# Mutating a nanobody against HapK

The target is the REDY-like protein HapK from Pseudomonadota.

Target sequence: MSAKTIIVFFNLKSTTDESQYLQWAKESDLPTVNTLSSVSSFEVFKGISIFGQDKPSPWDYFEVIHIDSADAFLNDIQTDEMQKIVEQFQSFAEDAHFIVTENILTA

Starting nanobody, numbered sequentially along the chain: QVQLVESGGGLVQAGGSLRLSCAASGSISSINAMGWYRQAPGKQRELVATITSGGSTNYADSVKGRFTISRDNAKNTVYLQMNSLKPEDTAVYYCRHFGFGRYGPEEYWGQGTQVTVSS

The two are predicted to dock like this:
């Protein structure tokens, strides 16, 4: 059992109303995922710009999900409730990439 | 992109045994869960058993002690050993694969295999 961090980056679809996505994320996505027993934290970040440049971020949003293990997280997200959350996310987002990472170096 | 092929269903008398198999092929992530759900006529589909790629298992209360789920990760195949079968176990059994694909969470279902337990 090894703690992991899932890093997600995605854009909103051109048809997505950003305020509707943010309201959904605040009222449904964040509360639901943060109550999962395998999740120690789940945060959403808005891409602003490339550091040191007057250029927009290449991705609209980033998610950081700290989980106890990949297997525990898989067990938690197989529910009907979580499947609905996944479908709703997919209705808002495009080009999503899900990266499983492990913290190997800590200062 | 994941295809599931189920086998091992059939007709068996109460108290008998059957072994279901489900082979997954295609673009299969190394982090996944597979399992079996069943649906009797006029009823909603219900969980029977699941197993993760890491070996963690979960069973419906109605089958604990009688059914055993296992998997062979090298073959991407999940097995359900069903012992002490009862007429109440009669249903279509569906294999389910749930994993993180290239574009996030993905769910796939097999075509189903009939299990009929006669009294």
């Amino acid at each position: 059992m090894s703690a992991k961090t899932i890093i997600v980056f995605f854009n909103l679809k051109s048809t997505t109303d950003e305020s509707q996505y943010l309201q959904w994320a605040k009222e449904s996505d964040l509360p639901t995922v943060n109550t999962l027993s395998s999740v120690s934290s789940f945060e959403v970040f808005k891409g602003i710009s490339i550091f040191g440049q007057d250029k927009p971020s290449p991705w609209d949003y980033f998610e950081v999900i700290h989980i106890d293990s990949a297997d525990a997280f898989l067990n938690d997200i197989q529910t009907d409730e979580m499947q609905k959350i996944v479908e709703q996310f997919q209705s808002f987002a495009e080009d999503a990439h899900f990266i499983v990472t492990e913290n190997i170096l800590t200062a | 992109q994941v295809q599931l092929v189920e086998s091992g269903g059939g007709l068996v008398q109460a108290g008998g045994s059957l072994r279901l198999s489900c082979a997954a092929s295609g673009s299969i992530s190394s982090i996944n869960a597979m399992g079996w759900y069943r649906q009797a006529p006029g009823k909603q589909r219900e969980l029977v058993a699941t197993i993760t790629s890491g070996g963690s298992t979960n069973y419906a209360d109605s089958v604990k002690g009688r059914f055993t789920i296992s998997r062979d990760n090298a073959k991407n195949t999940v097995y359900l050993q069903m012992n002490s079968l009862k007429p109440e176990d009669t249903a279509v059994y569906y294999c389910r694969h749930f994993g993180f694909g290239r574009y996030g969470p993905e769910e796939y279902w097999g075509q189903g295999t009939q299990v009929t337990v006669s009294s």

All structures and binding effects described here are computed predictions, not measurements.

## Trial 1: Arg96→Tyr

The binder's Arg96, in CDR3, hydrogen-bonds to Gln78 on a target helix. Does Arg96→Tyr compromise predicted binding relative to the starting design?

Yes, severely. The model cannot place the variant on the target with confidence. A rigid aromatic ring may be unable to reach Gln78 as the long, flexible arginine does. The starting design remains the working design.

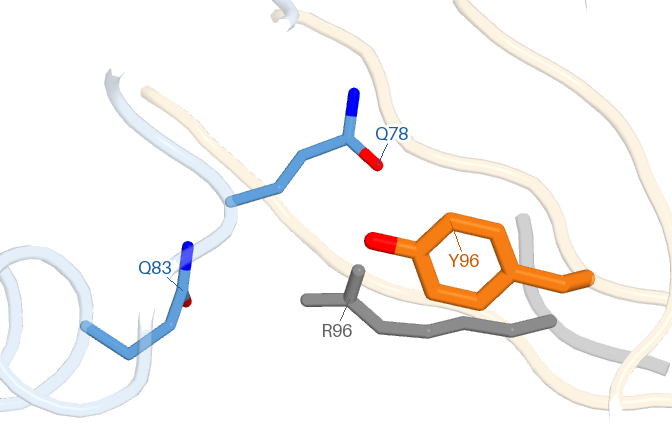
Arg96→Tyr near target Gln78 and Gln83, with the old side chain gray, the new one orange and target residues blue. The close-ups each come from a single predicted structure, whose polar contacts are dashed; the text counts only contacts that most of the models share.

## Trial 2: Arg96→Asn

Again the mutation replaces the binder arginine that bonds to target Gln78. Is complex formation predicted to be favoured or disfavoured by Arg96→Asn?

Disfavoured, and again no reliable binding position emerges. Asparagine can donate hydrogen bonds, but it is short and uncharged, so polarity alone seems insufficient. Arg96 stays.

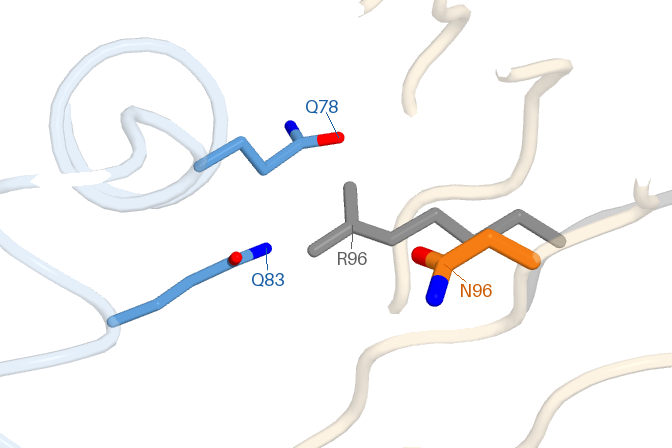
Arg96→Asn near target Gln78 and Gln83.

## Trial 3: Phe98→Met

The binder's Phe98, in CDR3, rests against target Leu74, Ile77 and Gln78. Does the Phe98→Met variant outperform the working design in modelled binding?

Yes, and Met98 is carried forward. It keeps Leu74 and Ile77 but gives up Gln78. Binder Ala33 now meets Leu74 and Gln78, and Thr52 meets Leu74. The binder's Ile31 loses Leu74, Phe100 loses Phe73, and Ser56 loses its hydrogen bond to Asn75. A slimmer, flexible hydrophobic side chain probably lets the helix settle differently against the loops.

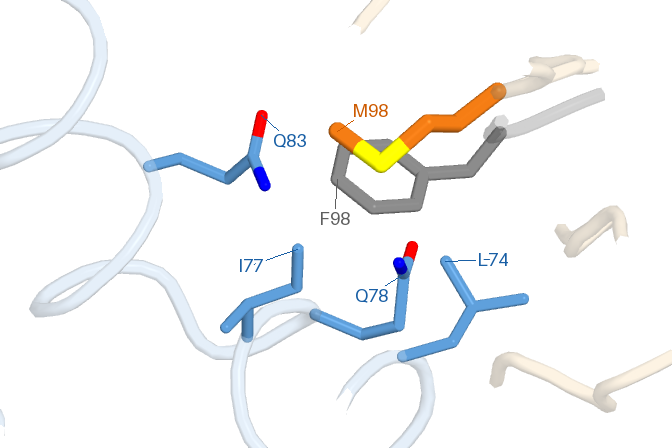
Phe98→Met with target Leu74, Ile77, Gln78 and Gln83.

## Trial 4: Tyr103→Arg

The binder's Tyr103, in CDR3, lies against His97 on a target strand. Is Tyr103→Arg a favourable change for predicted binding?

It is neutral. Arginine only grazes target Ala96 and Phe98, which suggests that the tyrosine's contact contributes little. The working design keeps Tyr103.

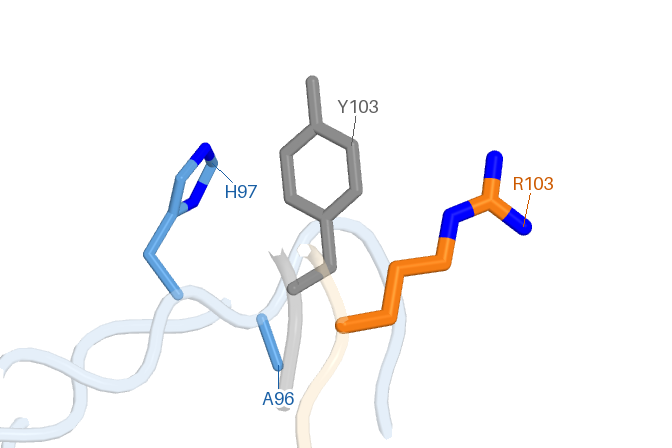
Tyr103→Arg beside target Ala96 and His97.

## Trial 5: Ser56→Asn

In the working design, CDR2 residue Ser56 hydrogen-bonds to target Asp71 and touches Asn75. If Ser56→Asn were adopted, would it be worth keeping?

Not especially; predicted binding barely changes. Asparagine makes the same two contacts, so one small, neutral polar residue apparently stands in for another. Ser56 stays.

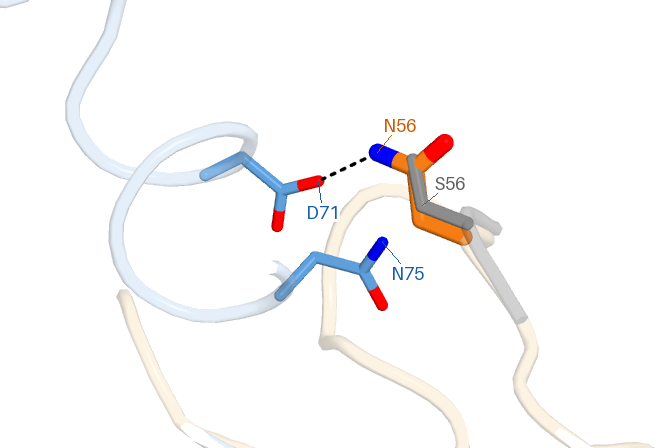
Ser56→Asn beside target Asp71 and Asn75.

## Trial 6: Arg102→Tyr

The binder's Arg102, in CDR3, only brushes target Phe98. How would binding shift if the binder took on Arg102→Tyr?

It is predicted to strengthen, and Tyr102 joins the working design. The tyrosine both lies against target His97 and hydrogen-bonds to it, while binder Tyr103 gains contact with Asp95. A flat ring with a polar tip plausibly suits the histidine and helps attach CDR3 to this strand.

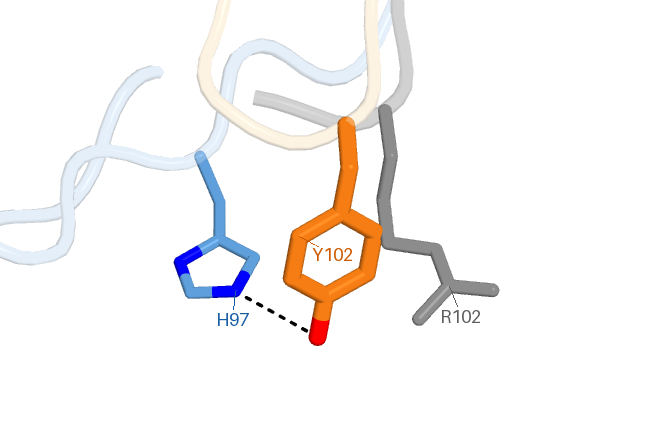
Arg102→Tyr beside target His97.

## Trial 7: Arg96→Tyr

With Met98 and Tyr102 in place, binder Arg96 hydrogen-bonds to both Gln78 and Gln83 of the target. Does Arg96→Tyr compromise predicted binding in this setting?

Yes, severely. Tyrosine scarcely reaches either glutamine. Binder Asn58 also loses its hydrogen bonds to Asn75, and Tyr103 leaves Asp95. Arginine's reach and multiple hydrogen-bond donors seem to secure more than the local contact, and it is retained.

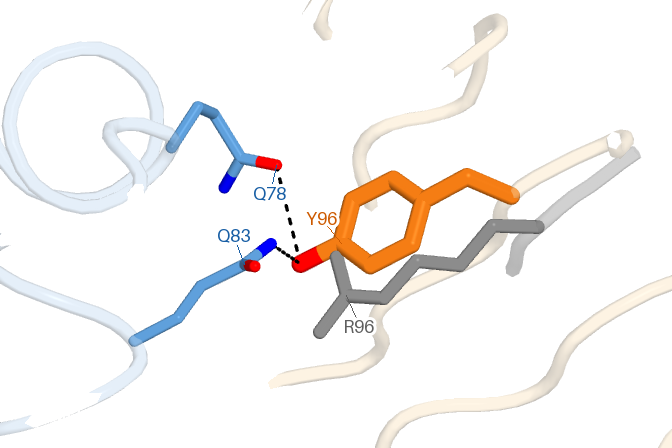
Arg96→Tyr with target Gln78 and Gln83.

## Trial 8: Ser56→Asp/Tyr102→Trp

Binder Ser56 bonds to target Asp71 and touches Asn75, while Tyr102 bonds to and rests on His97. Is complex formation predicted to be favoured or disfavoured by Ser56→Asp/Tyr102→Trp?

Strongly disfavoured, with no dependable model of the complex. Aspartate would put a negative charge beside Asp71, and tryptophan may be too bulky next to His97. Either or both could be responsible, and neither is kept.

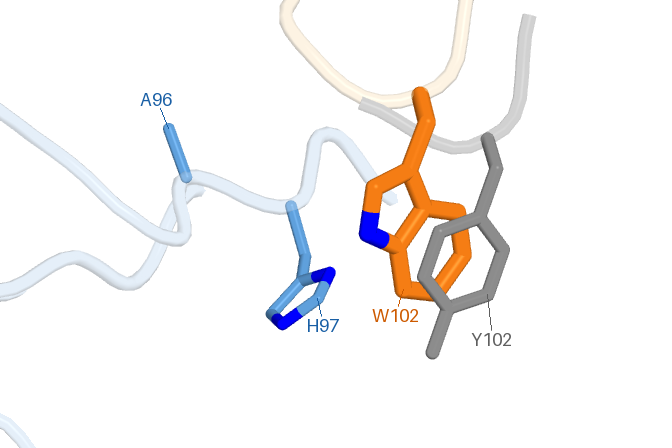
Tyr102→Trp beside target Ala96 and His97.

## Trial 9: Asn58→Asp

The binder's Asn58, in CDR2, hydrogen-bonds to both the side chain and the backbone of target Asn75. Does the Asn58→Asp variant outperform the working design in modelled binding?

No, it underperforms by a wide margin. Aspartate makes only glancing contact with Asn75. Binder Thr52, Ser56 and Tyr103 lose contacts with Leu74, Asn75 and Asp95 respectively, while Ile31, Thr52 and Phe100 gain them with Ala70, Asp71 and Ile77. The likely problem is a negative charge, with no donor to offset it, near a backbone carbonyl on an already acidic helix. Asn58 stays.

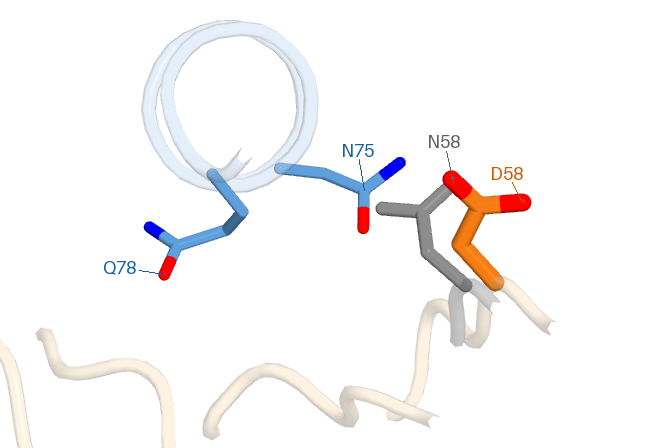
Asn58→Asp beside target Asn75 and Gln78.

## Trial 10: Tyr103→Phe

Binder Tyr103 now rests against target Asp95. Would Tyr103→Phe, which removes only the hydroxyl, be favourable for predicted binding?

It is neither favourable nor harmful. Phenylalanine just skims target Ala96 and Phe98, and binder Asn58 loses its bond to the Asn75 backbone. As with arginine earlier, position 103 appears tolerant. Tyr103 is kept.

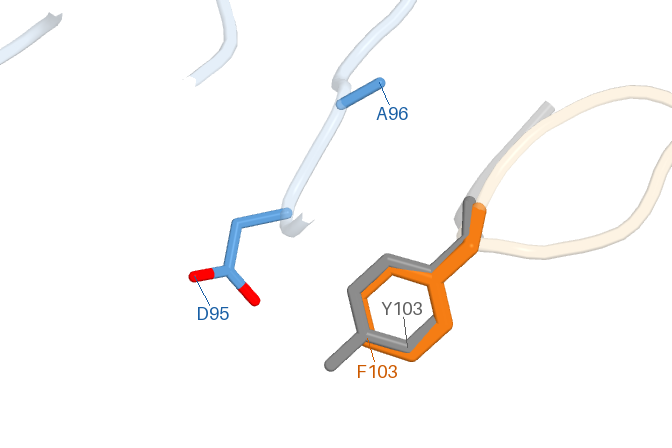
Tyr103→Phe beside target Asp95 and Ala96.

## Trial 11: Thr50→Arg

The binder's Thr50, in CDR2, sits against target Gln78. If Thr50→Arg were adopted, would it be worth keeping?

No, predicted binding declines. Arginine still touches Gln78 but adds no hydrogen bond. Binder Ser56 loses contact with Asn75, and Asn58 loses its bond to that residue's backbone. The extra bulk may nudge CDR2 away from the helix, so Thr50 stays.

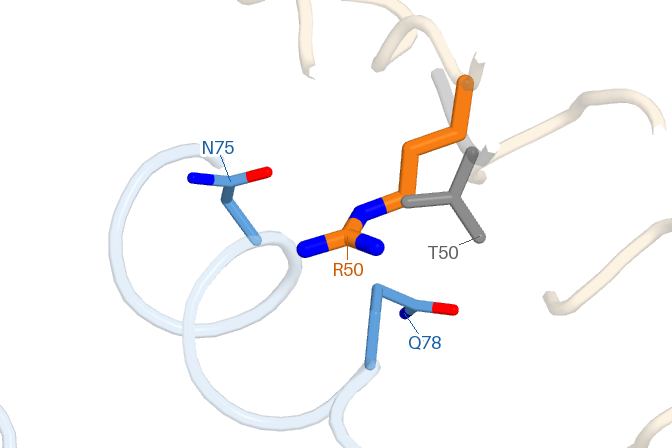
Thr50→Arg beside target Asn75 and Gln78.

## Trial 12: Thr52→Arg

The binder's Thr52, in CDR2, hydrogen-bonds to target Asp71 and nestles against Leu74 and Asn75. How would binding shift if the binder took on Thr52→Arg?

It is predicted to weaken sharply, and the variant cannot be placed with confidence. Arginine could in principle pair with Asp71, but a site that fits threonine closely probably has no room for it. The mutation is dropped.

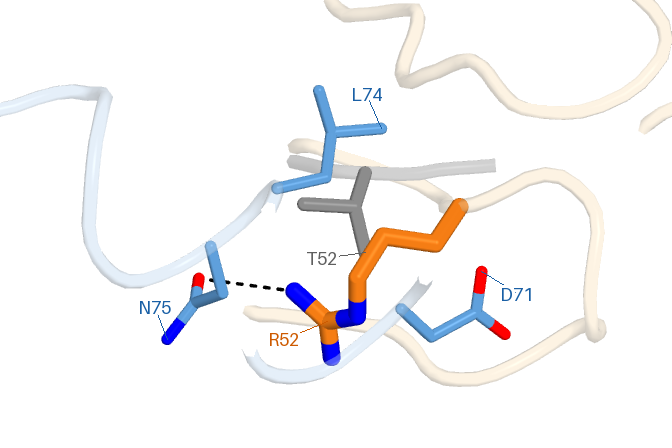
Thr52→Arg with target Asp71, Leu74 and Asn75.

## Trial 13: Ser56→Met/Asn58→Ile

Binder Ser56 bonds to target Asp71 and touches Asn75, and Asn58 bonds to the side chain and backbone of Asn75. Does Ser56→Met/Asn58→Ile compromise predicted binding relative to the working design?

No, it is an improvement, and both mutations are carried forward. Met56 spreads over Asp71, Ala72 and Asn75, while Ile58 covers Asn75 and Gln78. Broader nonpolar contact apparently outweighs the lost hydrogen bonds, though the credit cannot be divided between the two. This also suggests that Asp58 suffered from its charge more than from missing bonds.

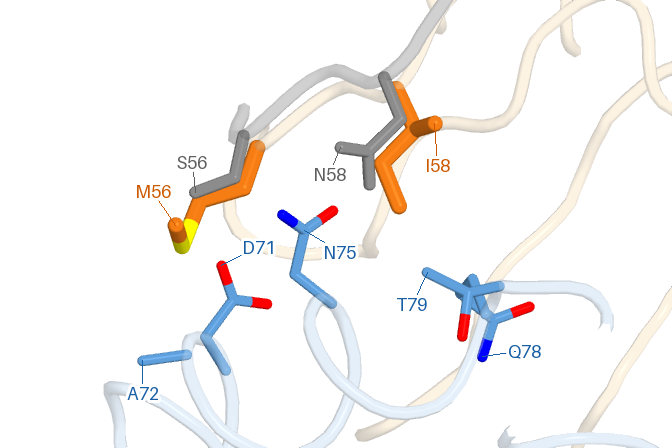
Ser56→Met/Asn58→Ile with target Asp71, Ala72, Asn75, Gln78 and Thr79.

## Trial 14: Thr52→Ala

Binder Thr52 still bonds to target Asp71 and touches Leu74 and Asn75. Is complex formation predicted to be favoured or disfavoured by Thr52→Ala?

Strongly disfavoured. Alanine touches only Asp71, without a hydrogen bond. Binder Ala33 loses Leu74 and Gln78, and Met56 loses Asn75. New bonds from binder Tyr37 and Arg96 to the Gln78 backbone do not compensate. With both a larger and a smaller replacement faring badly, threonine's size and hydroxyl seem well matched to this site, and it stays.

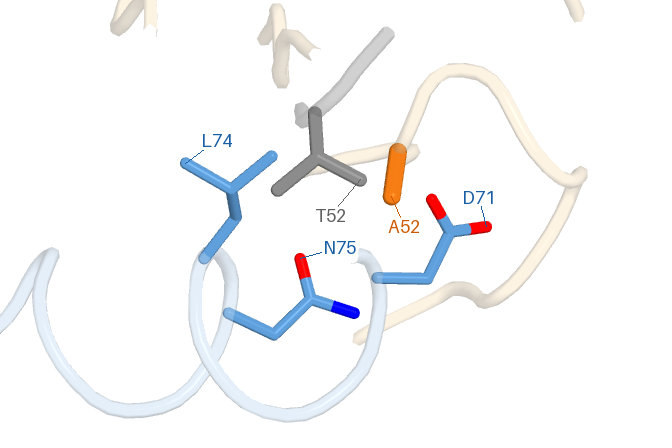
Thr52→Ala with target Asp71, Leu74 and Asn75.

## Trial 15: Tyr102→Arg/Glu107→Asn

In the binder's CDR3, Tyr102 bonds to and rests on target His97, while Glu107 has no consistent target contact. Does the Tyr102→Arg/Glu107→Asn variant outperform the working design in modelled binding?

No, they perform alike. Arg102 only grazes Ala96 and His97, and Asn107 brushes Gln83. The contacts do not explain why giving up the tyrosine costs nothing here. Asn107 may compensate, or the altered CDR2 may make Tyr102 less important. Neither mutation is kept.

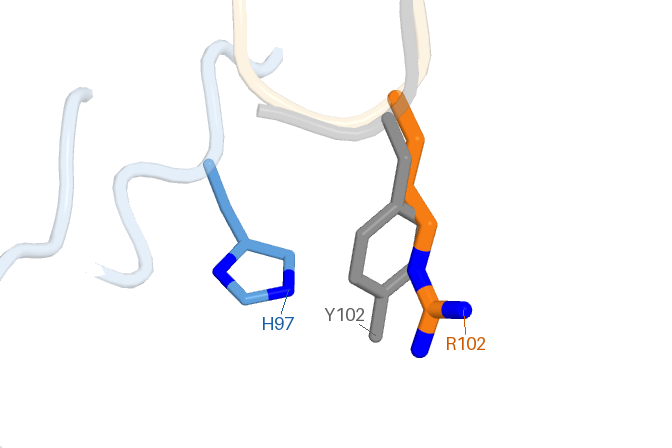
Tyr102→Arg beside target His97.

## Trial 16: Gly54→Pro

The binder's Gly54, in CDR2, hydrogen-bonds through its backbone to target Asp71. Is Gly54→Pro a favourable change for predicted binding?

No, it is very unfavourable, and no trustworthy binding position is found. Proline lacks a backbone NH and restricts the loop's shape, so it probably removes the bond and distorts the turn. Gly54 stays.

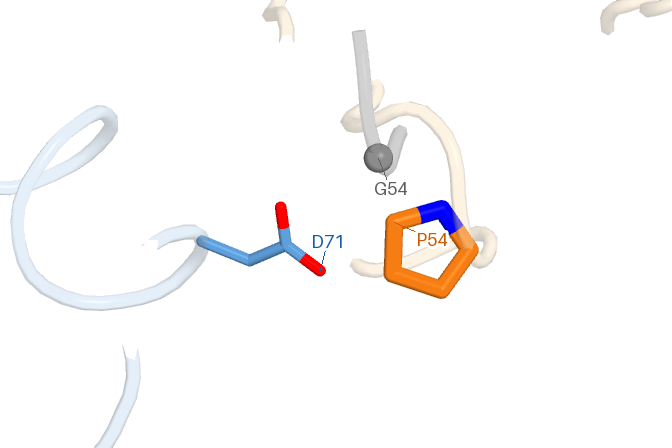
Gly54→Pro beside target Asp71.

## Trial 17: Phe100→Leu/Gly101→Thr

In the binder's CDR3, Phe100 leans on target Leu74, and Gly101 makes no lasting target contact. If Phe100→Leu/Gly101→Thr were adopted, would it be worth keeping?

Yes, predicted binding improves, and both are kept. Leu100 maintains the Leu74 contact, Thr101 lightly touches target Phe98, and binder Met98 loses Ile77. These contacts do not account for the gain. Leucine may fit more easily, or threonine may stiffen the loop, but their effects cannot be separated.

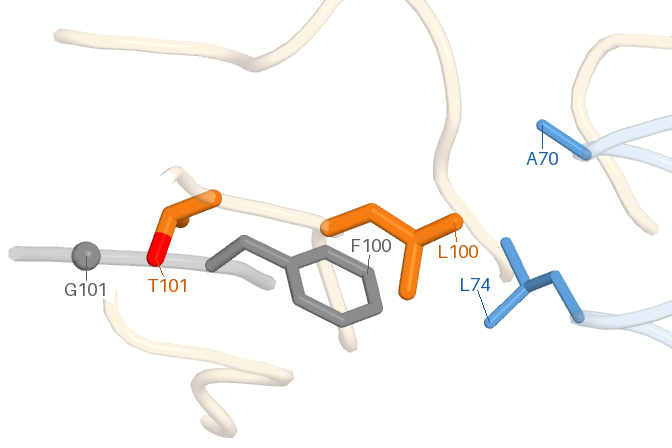
Phe100→Leu/Gly101→Thr with target Ala70 and Leu74.

## The final design

The best design overall carries Ser56→Met/Asn58→Ile/Phe98→Met/Phe100→Leu/Gly101→Thr/Arg102→Tyr. It is predicted to bind far better than the starting nanobody, and its interface is modelled with confidence.

Final sequence: QVQLVESGGGLVQAGGSLRLSCAASGSISSINAMGWYRQAPGKQRELVATITSGGMTIYADSVKGRFTISRDNAKNTVYLQMNSLKPEDTAVYYCRHMGLTYYGPEEYWGQGTQVTVSS

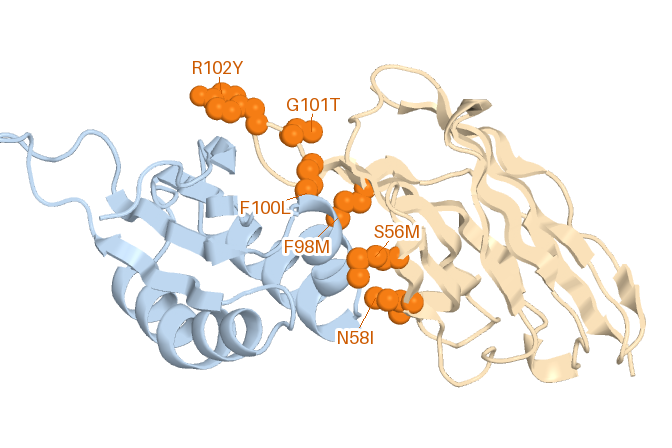
The whole final complex, with the target pale blue, the binder pale orange and side chains that differ from the start as orange spheres.

## What does HapK want from a binder?

The predictions favour a binder that covers the target helix from Ala70 to Gln78 and anchors itself at either end. At one end, target Asp71 takes hydrogen bonds from binder Thr52 and the Gly54 backbone. At the other, binder Arg96 bridges target Gln78 and Gln83. Every replacement tried at these three binder positions weakens predicted binding.

Between the anchors, the models favour nonpolar side chains of modest size. Binder Ala33, Met98 and Leu100 surround target Leu74, while Met56 and Ile58 cover Ala72, Asn75 and Gln78. Of the mutations here, only Met98 shows its benefit alone; the others arrive in pairs.

On the target strand, binder Tyr102 ends up against His97 and Ile99, with a backbone-to-backbone hydrogen bond to Phe98. Tyrosine is favoured over arginine when changed alone, though it may not be essential. Position 103 accepts tyrosine, phenylalanine or arginine.

The predictions argue against negative charge at binder position 58 and possibly 56, bulky arginine at 50 or 52, alanine at 52, proline at 54, and giving up Arg96.